A glutamate on a strand of the target, ringed by heavy-chain side chains in the starting complex, was the most distinctive residue of this site. The target was an ArnR1-like winged helix-turn-helix domain-containing protein from Thermoproteota, and the binder was an antibody Fv.

Target sequence: MDGMPSRRRSRARIVYEILSTLSREGSMPPTRLSYVARMPYDRFAPLLEQLAEKGLVEMYEENGRRRVRITREGLKALRELSAALQVLQKLGLDEY

Starting design: VH: QVQLQESGPGLVKPSQTLSLTCSFSGFGSPLENMSVGWIRQPSGKGLEWLAYINLYDEKSYNPSLKSRLTISKDTSKNQVSLKITSVTAADTAVYFCARIILGFFFYWGQGTLVTVSS VL: DIQMTQSTSSLSASVGDRVTITCRASQRIDNNLAWYQQKPGKAVKLLIYYASYLRSGVPSRFSGSGSGTDYTLTISSLQQEDFATYFCQQGYTNAFTFGQGTKLEIK

Folding the sequences together gives this model.
Amino acid sequence: MDGMPSRRRSRARIVYEILSTLSREGSMPPTRLSYVARMPYDRFAPLLEQLAEKGLVEMYEENGRRRVRITREGLKALRELSAALQVLQKLGLDEY
Amino acid sequence: QVQLQESGPGLVKPSQTLSLTCSFSGFGSPLENMSVGWIRQPSGKGLEWLAYINLYDEKSYNPSLKSRLTISKDTSKNQVSLKITSVTAADTAVYFCARIILGFFFYWGQGTLVTVSS
Amino acid sequence: DIQMTQSTSSLSASVGDRVTITCRASQRIDNNLAWYQQKPGKAVKLLIYYASYLRSGVPSRFSGSGSGTDYTLTISSLQQEDFATYFCQQGYTNAFTFGQGTKLEIK
């Protein structure tokens, strides 16, 4: 029974996890990335659109498969986001 | 507000090179962080994708036209260009540029008509 | 090349009707499918992306569905301003292709 209402990740934490995973992996299919995000399909695509519109990720085809990769702007944002989340975590505000 | 604007010659003679330019304004991101493509539409016909250039300057061309197409990006002028060599009447169309997000054309220019005629 | 087929080139309907427009890909495209609206004298407008995602600012009477190779655009209650040509497009490969278009005429 217990352990099931777990605290939901903030949107900032979710974006951090996406960019961080892409930074380590180089790229991945969007279906695997939605698993990393732990999001239902209906919520994931608008988030990916937002990230792509800001130039933080890009989708492209490689060897017949669609892949998402992090951009140079995405790497800059990841560093800034990592630092910001670290501060929030130390202050007990990591949901915000 | 976000705008893309195509500029082209209007009229081109057969066998010449068609040159098109797309200019961008009102976007929150600079051109070097955008993927941009070109689409054309002959009168009364469907849409045909021609080319794109992404934010890494990687390019893709419609395979049936690849030998005649060149896409380029000039970030200092905030412009993307398309050239089509050896034009014929079959190249008469309205030409659109569009911003690509996630493999889809989210923002379109109004289009510019190019007529190939002797 | 992935061929996109809209088997209906023209469709007539009345204001208030529920209308569906279909699009079939020559191979699986894993929901990398968009729908566009084109009206005479107007810029082309993205309605739906990733098969089912409604673009911000598009009326909620528009919806998209499908998977694999078969996709549909639905207008739940047709309005006068929906008279247009509708195109599907695959964004699965680096060589994008469009369907031939379906012209929706108001009866």
């Amino acid at each position: 029974m217990d352990g099931m209402p777990s605290r939901r990740r903030s949107r900032a934490r979710i974006v951090y996890e996406i960019l961080s995973t892409l930074s380590r992996e180089g790229s991945m299919p969007p279906t695997r990335l939605s698993y990393v995000a732990r999001m239902p399909y209906d919520r994931f695509a608008p988030l990916l659109e937002q990230l792509a519109e800001k130039g933080l990720v890009e989708m492209y085809e490689e060897n017949g498969r669609r892949r998402v990769r992090i951009t140079r702007e995405g790497l800059k944002a990841l560093r800034e986001l990592s630092a910001a989340l670290q501060v929030l975590q130390k202050l007990g505000l990591d949901e915000y | 507000q976000v705008q893309l604007q195509e500029s082209g010659p209007g009229l081109v003679k057969p066998s010449q090179t068609l040159s098109l330019t797309c200019s961008f304004s009102g976007f929150g991101s600079p051109l070097e962080n955008m993927s941009v493509g070109w689409i054309r539409q002959p009168s009364g016909k469907g849409l045909e994708w021609l080319a794109y250039i992404n934010l890494y300057d990687e390019k893709s061309y419609n395979p049936s036209l690849k030998s005649r197409l060149t896409i380029s990006k000039d970030t200092s002028k905030n412009q993307v260009s398309l050239k089509i060599t050896s034009v014929t009447a079959a190249d008469t169309a309205v030409y659109f540029c569009a911003r690509i997000i996630l493999g889809f054309f989210f923002y379109w220019g109004q289009g510019t008509l190019v007529t190939v005629s002797s | 090349d992935i061929q996109m087929t809209q088997s209906t080139s023209s469709l007539s309907a009345s204001v208030g009707d529920r209308v569906t427009i279909t699009c079939r890909a020559s191979q699986r495209i894993d929901n990398n499918l968009a729908w566009y609206q084109q009206k005479p004298g107007k810029a082309v407008k993205l309605l739906i992306y990733y098969a089912s995602y409604l673009r911000s600012g598009v009326p909620s009477r528009f919806s998209g569905s499908g998977s694999g190779t078969d996709y549909t655009l639905t207008i739940s209650s047709l309005q006068q301003e929906d008279f247009a040509t509708y195109f599907c497009q695959q964004g699965y490969t680096n060589a994008f292709t469009f369907g031939q278009g379906t012209k929706l005429e108001i009866k």

Residues are numbered sequentially along each chain, with the antibody's marked heavy or light. All structures were computed, and each change in binding reflects how a model judged the variant's interface, not a measurement.

The first design carried heavy Ser29Glu, in CDR-H1, where the serine hydrogen-bonded to the backbone of target Glu53. Predicted affinity held level. The glutamate lay against target Lys54 instead, perhaps trading one modest contact for another, and the starting sequence remained the working design.

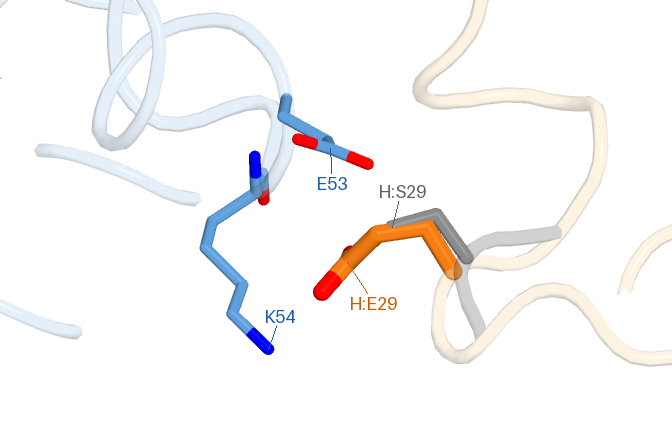
Heavy Ser29Glu is shown near target Glu53 and Lys54, with the old side chain gray, the new one orange and target residues blue. Only one of the repeated predictions is pictured each time, with dashes for its possible hydrogen bonds; only those that persist from model to model count as bonds in the text.

Heavy Leu102Gly removed a CDR-H3 side chain that nestled against target Leu48, Glu49 and Ala52 on a helix and Met59 on a strand. The design ranked lower. It could not be placed reliably on the target, but glycine would probably uncover this largely nonpolar patch and loosen the loop.

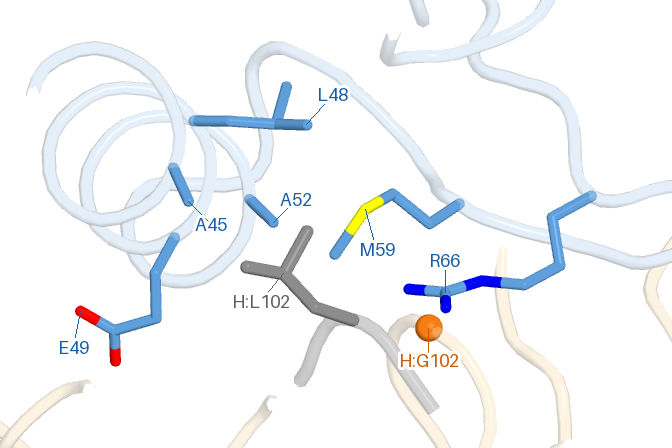
Heavy Leu102Gly is shown with target Leu48, Glu49, Ala52 and Met59.

In CDR-L3, light Gly91Glu added an acidic side chain where the backbone hydrogen-bonded to target Arg66. Predicted affinity fell. The pose was too uncertain to read contacts from, though the new charge may have been repelled by nearby target Glu61.

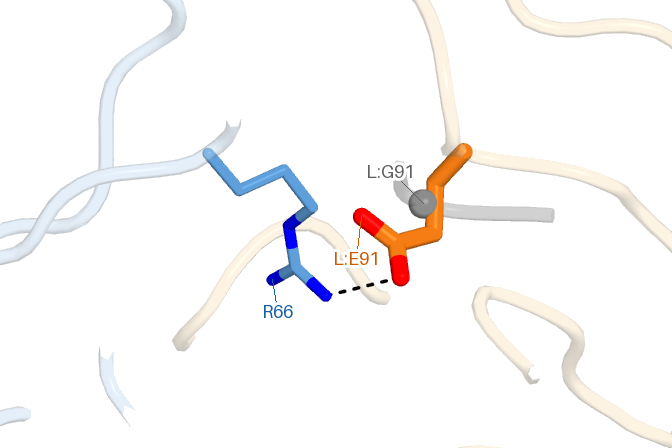
Light Gly91Glu is shown beside target Arg66.

The next design combined heavy Phe106Trp with light Asn94Ser. The CDR-H3 phenylalanine rested on target Glu49, while the CDR-L3 asparagine packed against target Glu61 and hydrogen-bonded with it. The pair came out behind in the prediction. With no dependable pose, either the larger ring or the shorter polar side chain could have been responsible.

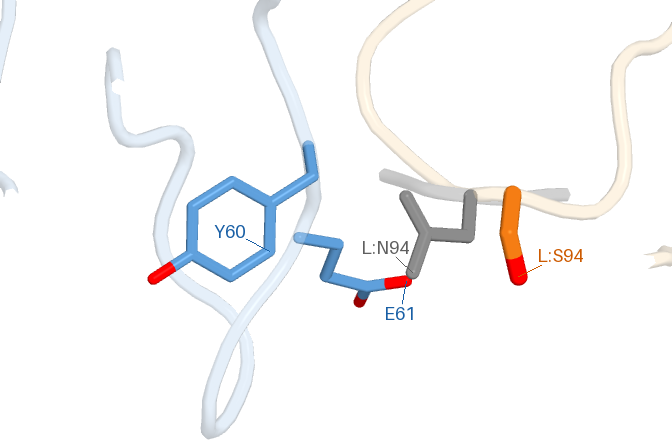
Light Asn94Ser is shown with target Tyr60 and Glu61.

Heavy Leu102Trp enlarged the residue lying between the target's helix and Met59. It came with light Tyr92Asn, which replaced a CDR-L3 tyrosine that leaned on target Arg66 and hydrogen-bonded to the backbone of target Gly64. This design ranked worse, and its placement was uncertain. Tryptophan may have overfilled the leucine's space, but losing the tyrosine could also have mattered.

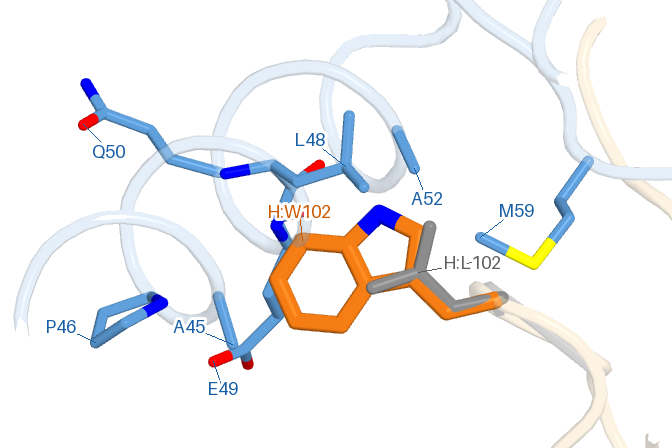
Heavy Leu102Trp is laid onto the earlier design's pose, near target Leu48, Glu49, Ala52 and Met59.

Light Gly91Glu returned alongside light Asn94His, altering residues that hydrogen-bonded to target Arg66 and Glu61, respectively. The modelled interaction weakened, and no clear pose emerged. Since the glutamate had already ranked lower alone, this said little about the histidine.

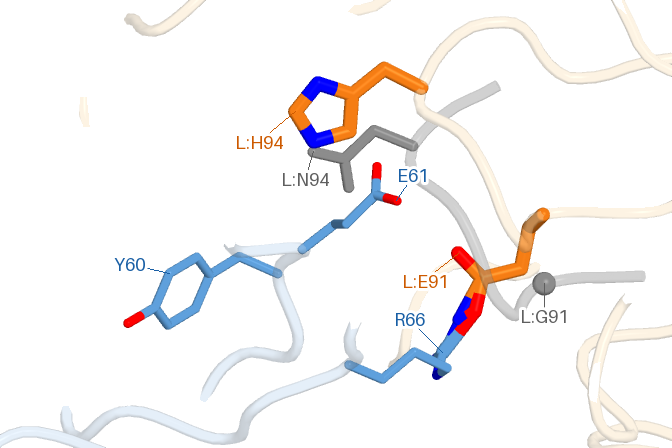
Light Asn94His and Gly91Glu are shown with target Tyr60, Glu61 and Arg66.

Light Thr93His changed a CDR-L3 residue that only grazed target Glu61 and Arg66. The ranking hardly moved. Histidine packed against Glu61 and hydrogen-bonded to it, while light Tyr53 lost a bond to the backbone of target Tyr41. Gain and loss may have cancelled, and the working design was still the starting one.

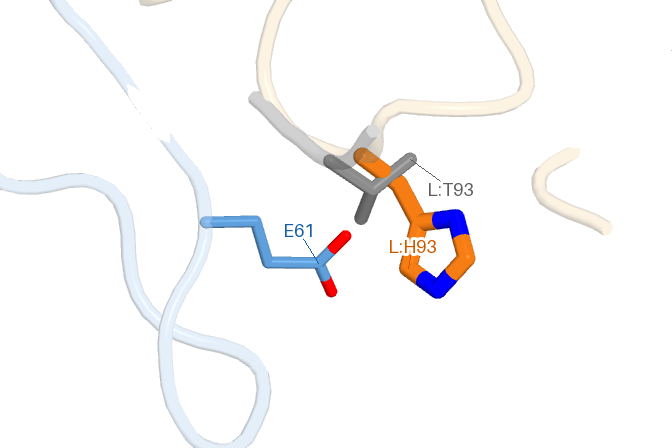
Light Thr93His is shown beside target Glu61.

In CDR-L2, light Tyr53Asn replaced a ring that covered target Tyr41, Asp42, Ala45 and Pro46 and hydrogen-bonded to the backbones of the first two. Predicted affinity rose, and this became the working design. Asparagine kept only the bond to the Asp42 backbone, so the contacts did not explain the gain. A compact polar residue may simply have fitted more easily against this helix.

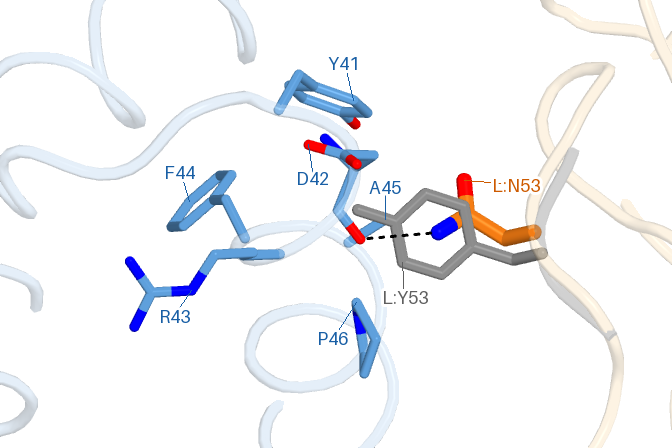
Light Tyr53Asn is shown with target Tyr41, Asp42, Ala45 and Pro46.

On that background, heavy Phe106Met replaced the ring resting on target Glu49, and light Thr93Arg lengthened a residue at the fringe of target Glu61 and Arg66. The pair ranked about the same and was not kept. Methionine scarcely reached Glu49, and heavy Ile101 lost its contact there, but arginine hydrogen-bonded to the backbone of target Gly64, possibly making up for the lost packing.

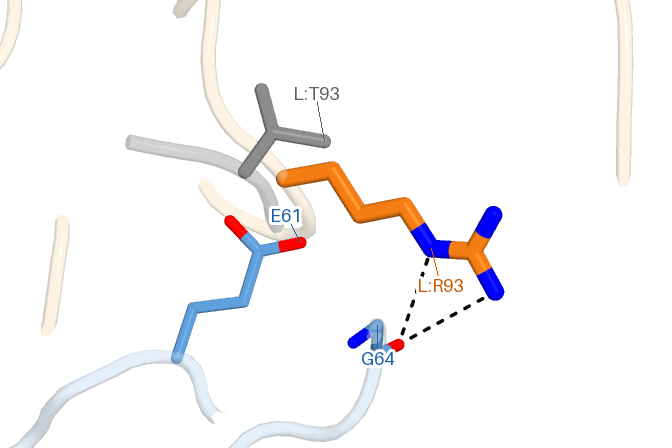
Light Thr93Arg is shown with target Glu61 and Gly64.

Heavy Asn54Arg, in CDR-H2, was paired with light Thr93Asn. In the working design, heavy Asn54 only brushed target Glu58 and Arg69, as the threonine did target Glu61 and Arg66. Predicted affinity was essentially unchanged, and neither was retained. The arginine packed against target Glu58 and Tyr60 but approached the like charge of Arg69, while the new asparagine remained peripheral. That repulsion, with hydrogen bonds lost to target Ile70 and Arg66, may have offset the added contacts.

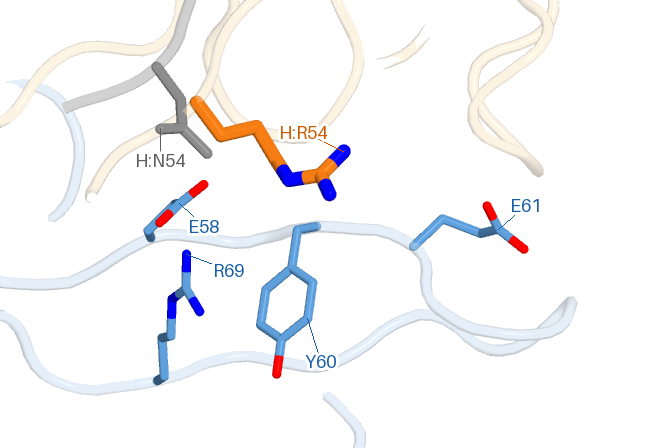
Heavy Asn54Arg is shown with target Glu58, Tyr60, Glu61 and Arg69.

Heavy Ser29Phe and light Asn94Ile put hydrophobic side chains at two polar positions. The serine bonded to the backbone of target Glu53, and the asparagine's backbone to target Glu61. Predicted affinity fell sharply. No trustworthy pose was available to show why, although a bulky ring could have crowded CDR-H1, or a branched isoleucine could have distorted CDR-L3.

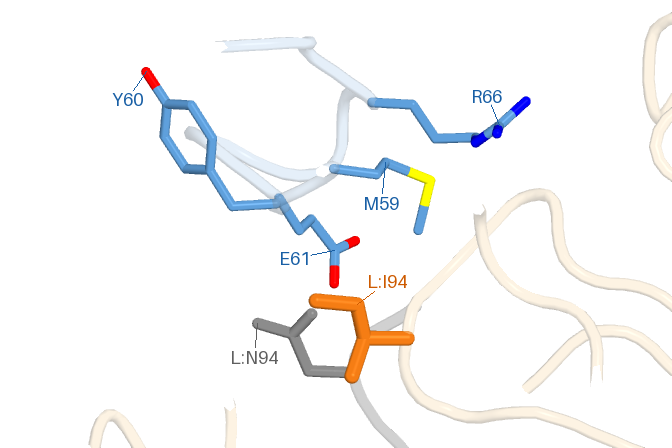
Light Asn94Ile is shown with target Met59, Tyr60, Glu61 and Arg66.

Light Asn32Tyr enlarged a CDR-L1 residue that lay against target Arg66. It came out even with the working design and was set aside. Tyrosine preserved that contact and also reached target Met59, suggesting that there was room for a ring but little to gain from one.

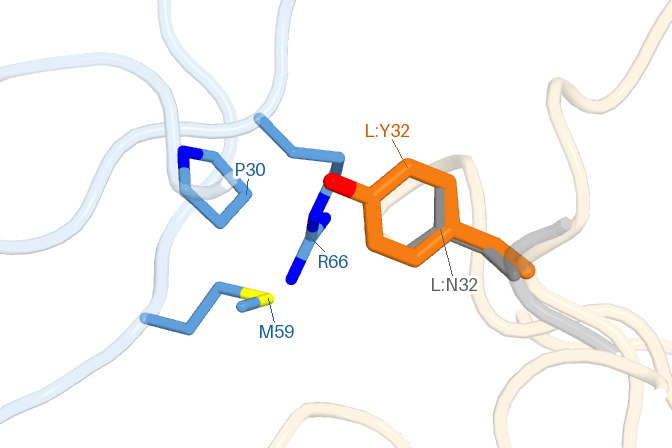
Light Asn32Tyr is shown with target Pro30, Met59 and Arg66.

Two positive charges entered CDR-L3 with light Gly91Lys and Thr93Arg. The glycine's backbone had bonded to target Arg66, and the threonine had skimmed target Glu61 and Arg66. The modelled interaction was about as strong as before, so the working design stood. Lysine lost the Arg66 bond and just reached Glu61, to which the arginine's backbone now bonded. Elsewhere, the salt bridge from heavy Glu58 to target Arg69 disappeared. That lysine was tolerated, at least in this pair, suggested that glutamate's trouble at light position 91 was charge more than size.

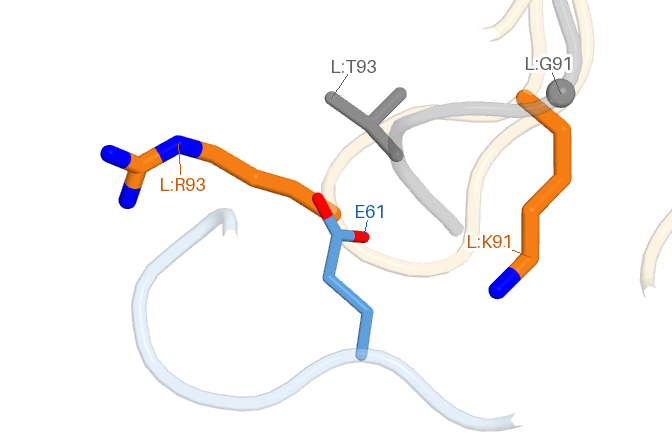
Light Thr93Arg and Gly91Lys are shown beside target Glu61.

Light Tyr92Lys replaced the tyrosine that packed against target Arg66 and hydrogen-bonded with both it and target Gly64. The design ranked neither higher nor lower and was not carried forward. Lysine made only glancing contacts, while heavy Ser29 gained a bond to the backbone of target Lys54. The tyrosine was apparently more dispensable than its contacts implied.

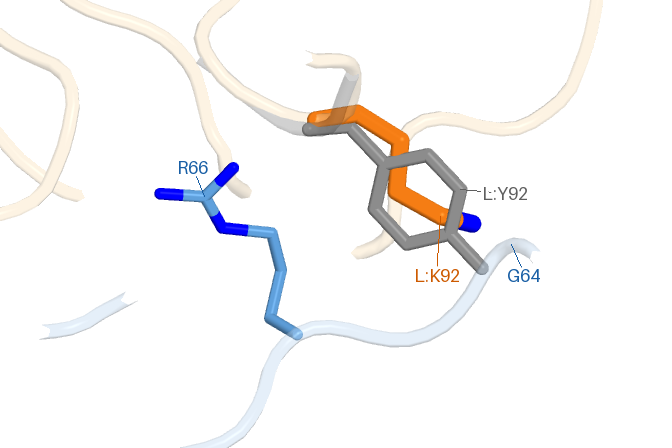
Light Tyr92Lys is shown with target Gly64 and Arg66.

Heavy Ser29Val and heavy Tyr56Phe each removed a hydroxyl. The serine bonded to the backbone of target Glu53, and the CDR-H2 tyrosine bonded to that of target Ile70 while resting on target Glu58 and Arg69. The pair ranked far higher and became the working design. Valine packed against target Lys54, and phenylalanine against target Glu58, Arg69 and Thr71. Burying a hydroxyl means stripping away its water, a cost these hydrogen bonds may not have repaid, but neither mutation could be credited alone.

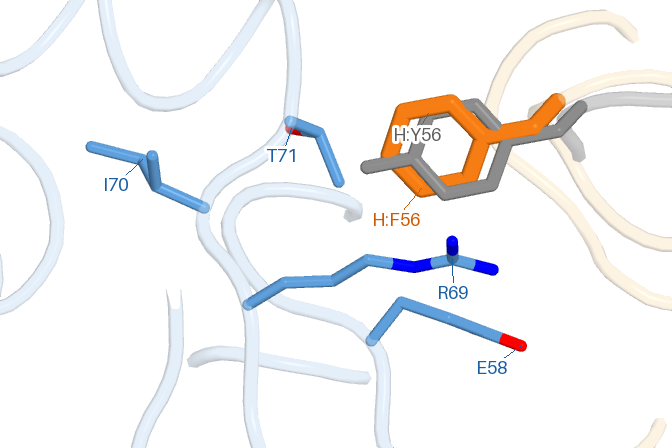
Heavy Tyr56Phe is shown with target Glu58, Arg69, Ile70 and Thr71.

Heavy Ser35Pro changed a CDR-H1 serine that hydrogen-bonded to target Glu58. The modelled interaction got weaker, and the mutation was dropped. Proline made no consistent target contact, and light Tyr49 lost its bond to target Glu49, although heavy Asn54 and Leu55 gained contacts with target Glu58. Besides removing a hydrogen bond, proline may have strained the backbone supporting the loop.

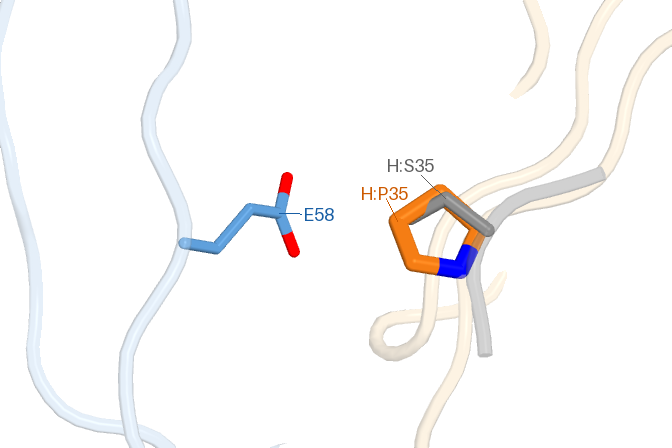
Heavy Ser35Pro is shown beside target Glu58.

Heavy Leu55Ser replaced a CDR-H2 leucine resting on target Thr71, while heavy Gly103Met added a side chain at a CDR-H3 position with no lasting target contact. This design came out ahead in the prediction, and both mutations were kept. Serine hydrogen-bonded to target Glu58 through its backbone and side chain, and heavy Asn54 also bonded to that glutamate as heavy Ser35 let go. Methionine lay across target Met59, Tyr60 and Arg66. The gain could have come from better pairing of the carboxylate, from the new packing, or from both.

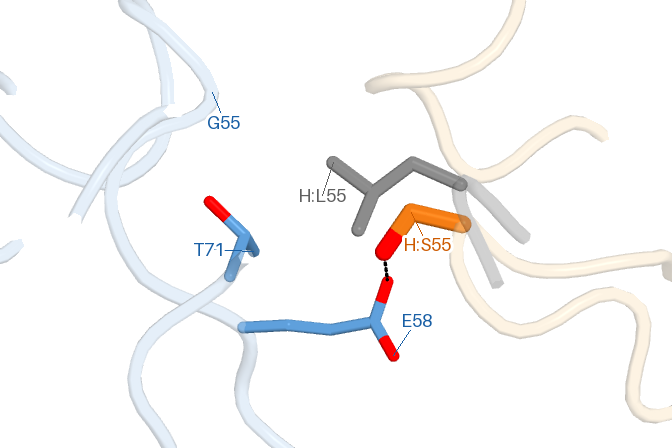
Heavy Leu55Ser is shown with target Gly55, Glu58 and Thr71.

That design was the best overall, combining light Tyr53Asn with heavy Ser29Val, Leu55Ser, Tyr56Phe and Gly103Met. It ranked far higher than the start, and its interface was predicted with confidence.

Final design: VH: QVQLQESGPGLVKPSQTLSLTCSFSGFGVPLENMSVGWIRQPSGKGLEWLAYINSFDEKSYNPSLKSRLTISKDTSKNQVSLKITSVTAADTAVYFCARIILMFFFYWGQGTLVTVSS VL: DIQMTQSTSSLSASVGDRVTITCRASQRIDNNLAWYQQKPGKAVKLLIYYASNLRSGVPSRFSGSGSGTDYTLTISSLQQEDFATYFCQQGYTNAFTFGQGTKLEIK

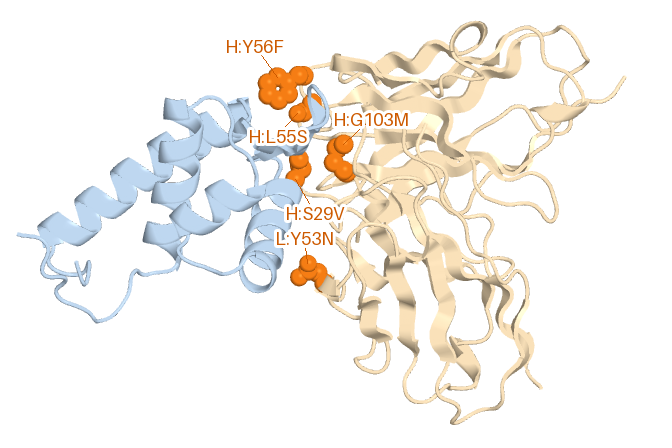
The whole final complex is shown with the target pale blue, the binder pale orange and the side chains that differ from the start as orange spheres.

Against this target, the predictions favored a hydrophobic CDR-H3 center, with heavy Ile101, Leu102 and Met103 spanning the target's helix around Ala52 and its strand at Met59 and Tyr60. Around it, neutral hydrogen-bond donors met the target's glutamates: heavy Asn54 and Ser55 at Glu58, heavy Tyr107 at Glu53, light Tyr49 at Glu49 and light Asn94 at Glu61. Heavy Arg99 bonded to the helix backbone, heavy Glu58 paired with target Arg69, and light Asn32, Gly91 and Tyr92 held target Arg66. The predictions also preferred a small polar residue at light position 53 and, taken together, nonpolar valine and phenylalanine at heavy positions 29 and 56.

They disfavored glycine at heavy position 102, glutamate at light position 91 and proline at heavy position 35. Tryptophan at heavy position 102 or 106, phenylalanine at heavy position 29 and every replacement of light Asn94 appeared only in lower-ranked pairs, so the case against each was less direct. Extra contacts from light positions 32 and 93 brought no predicted gain.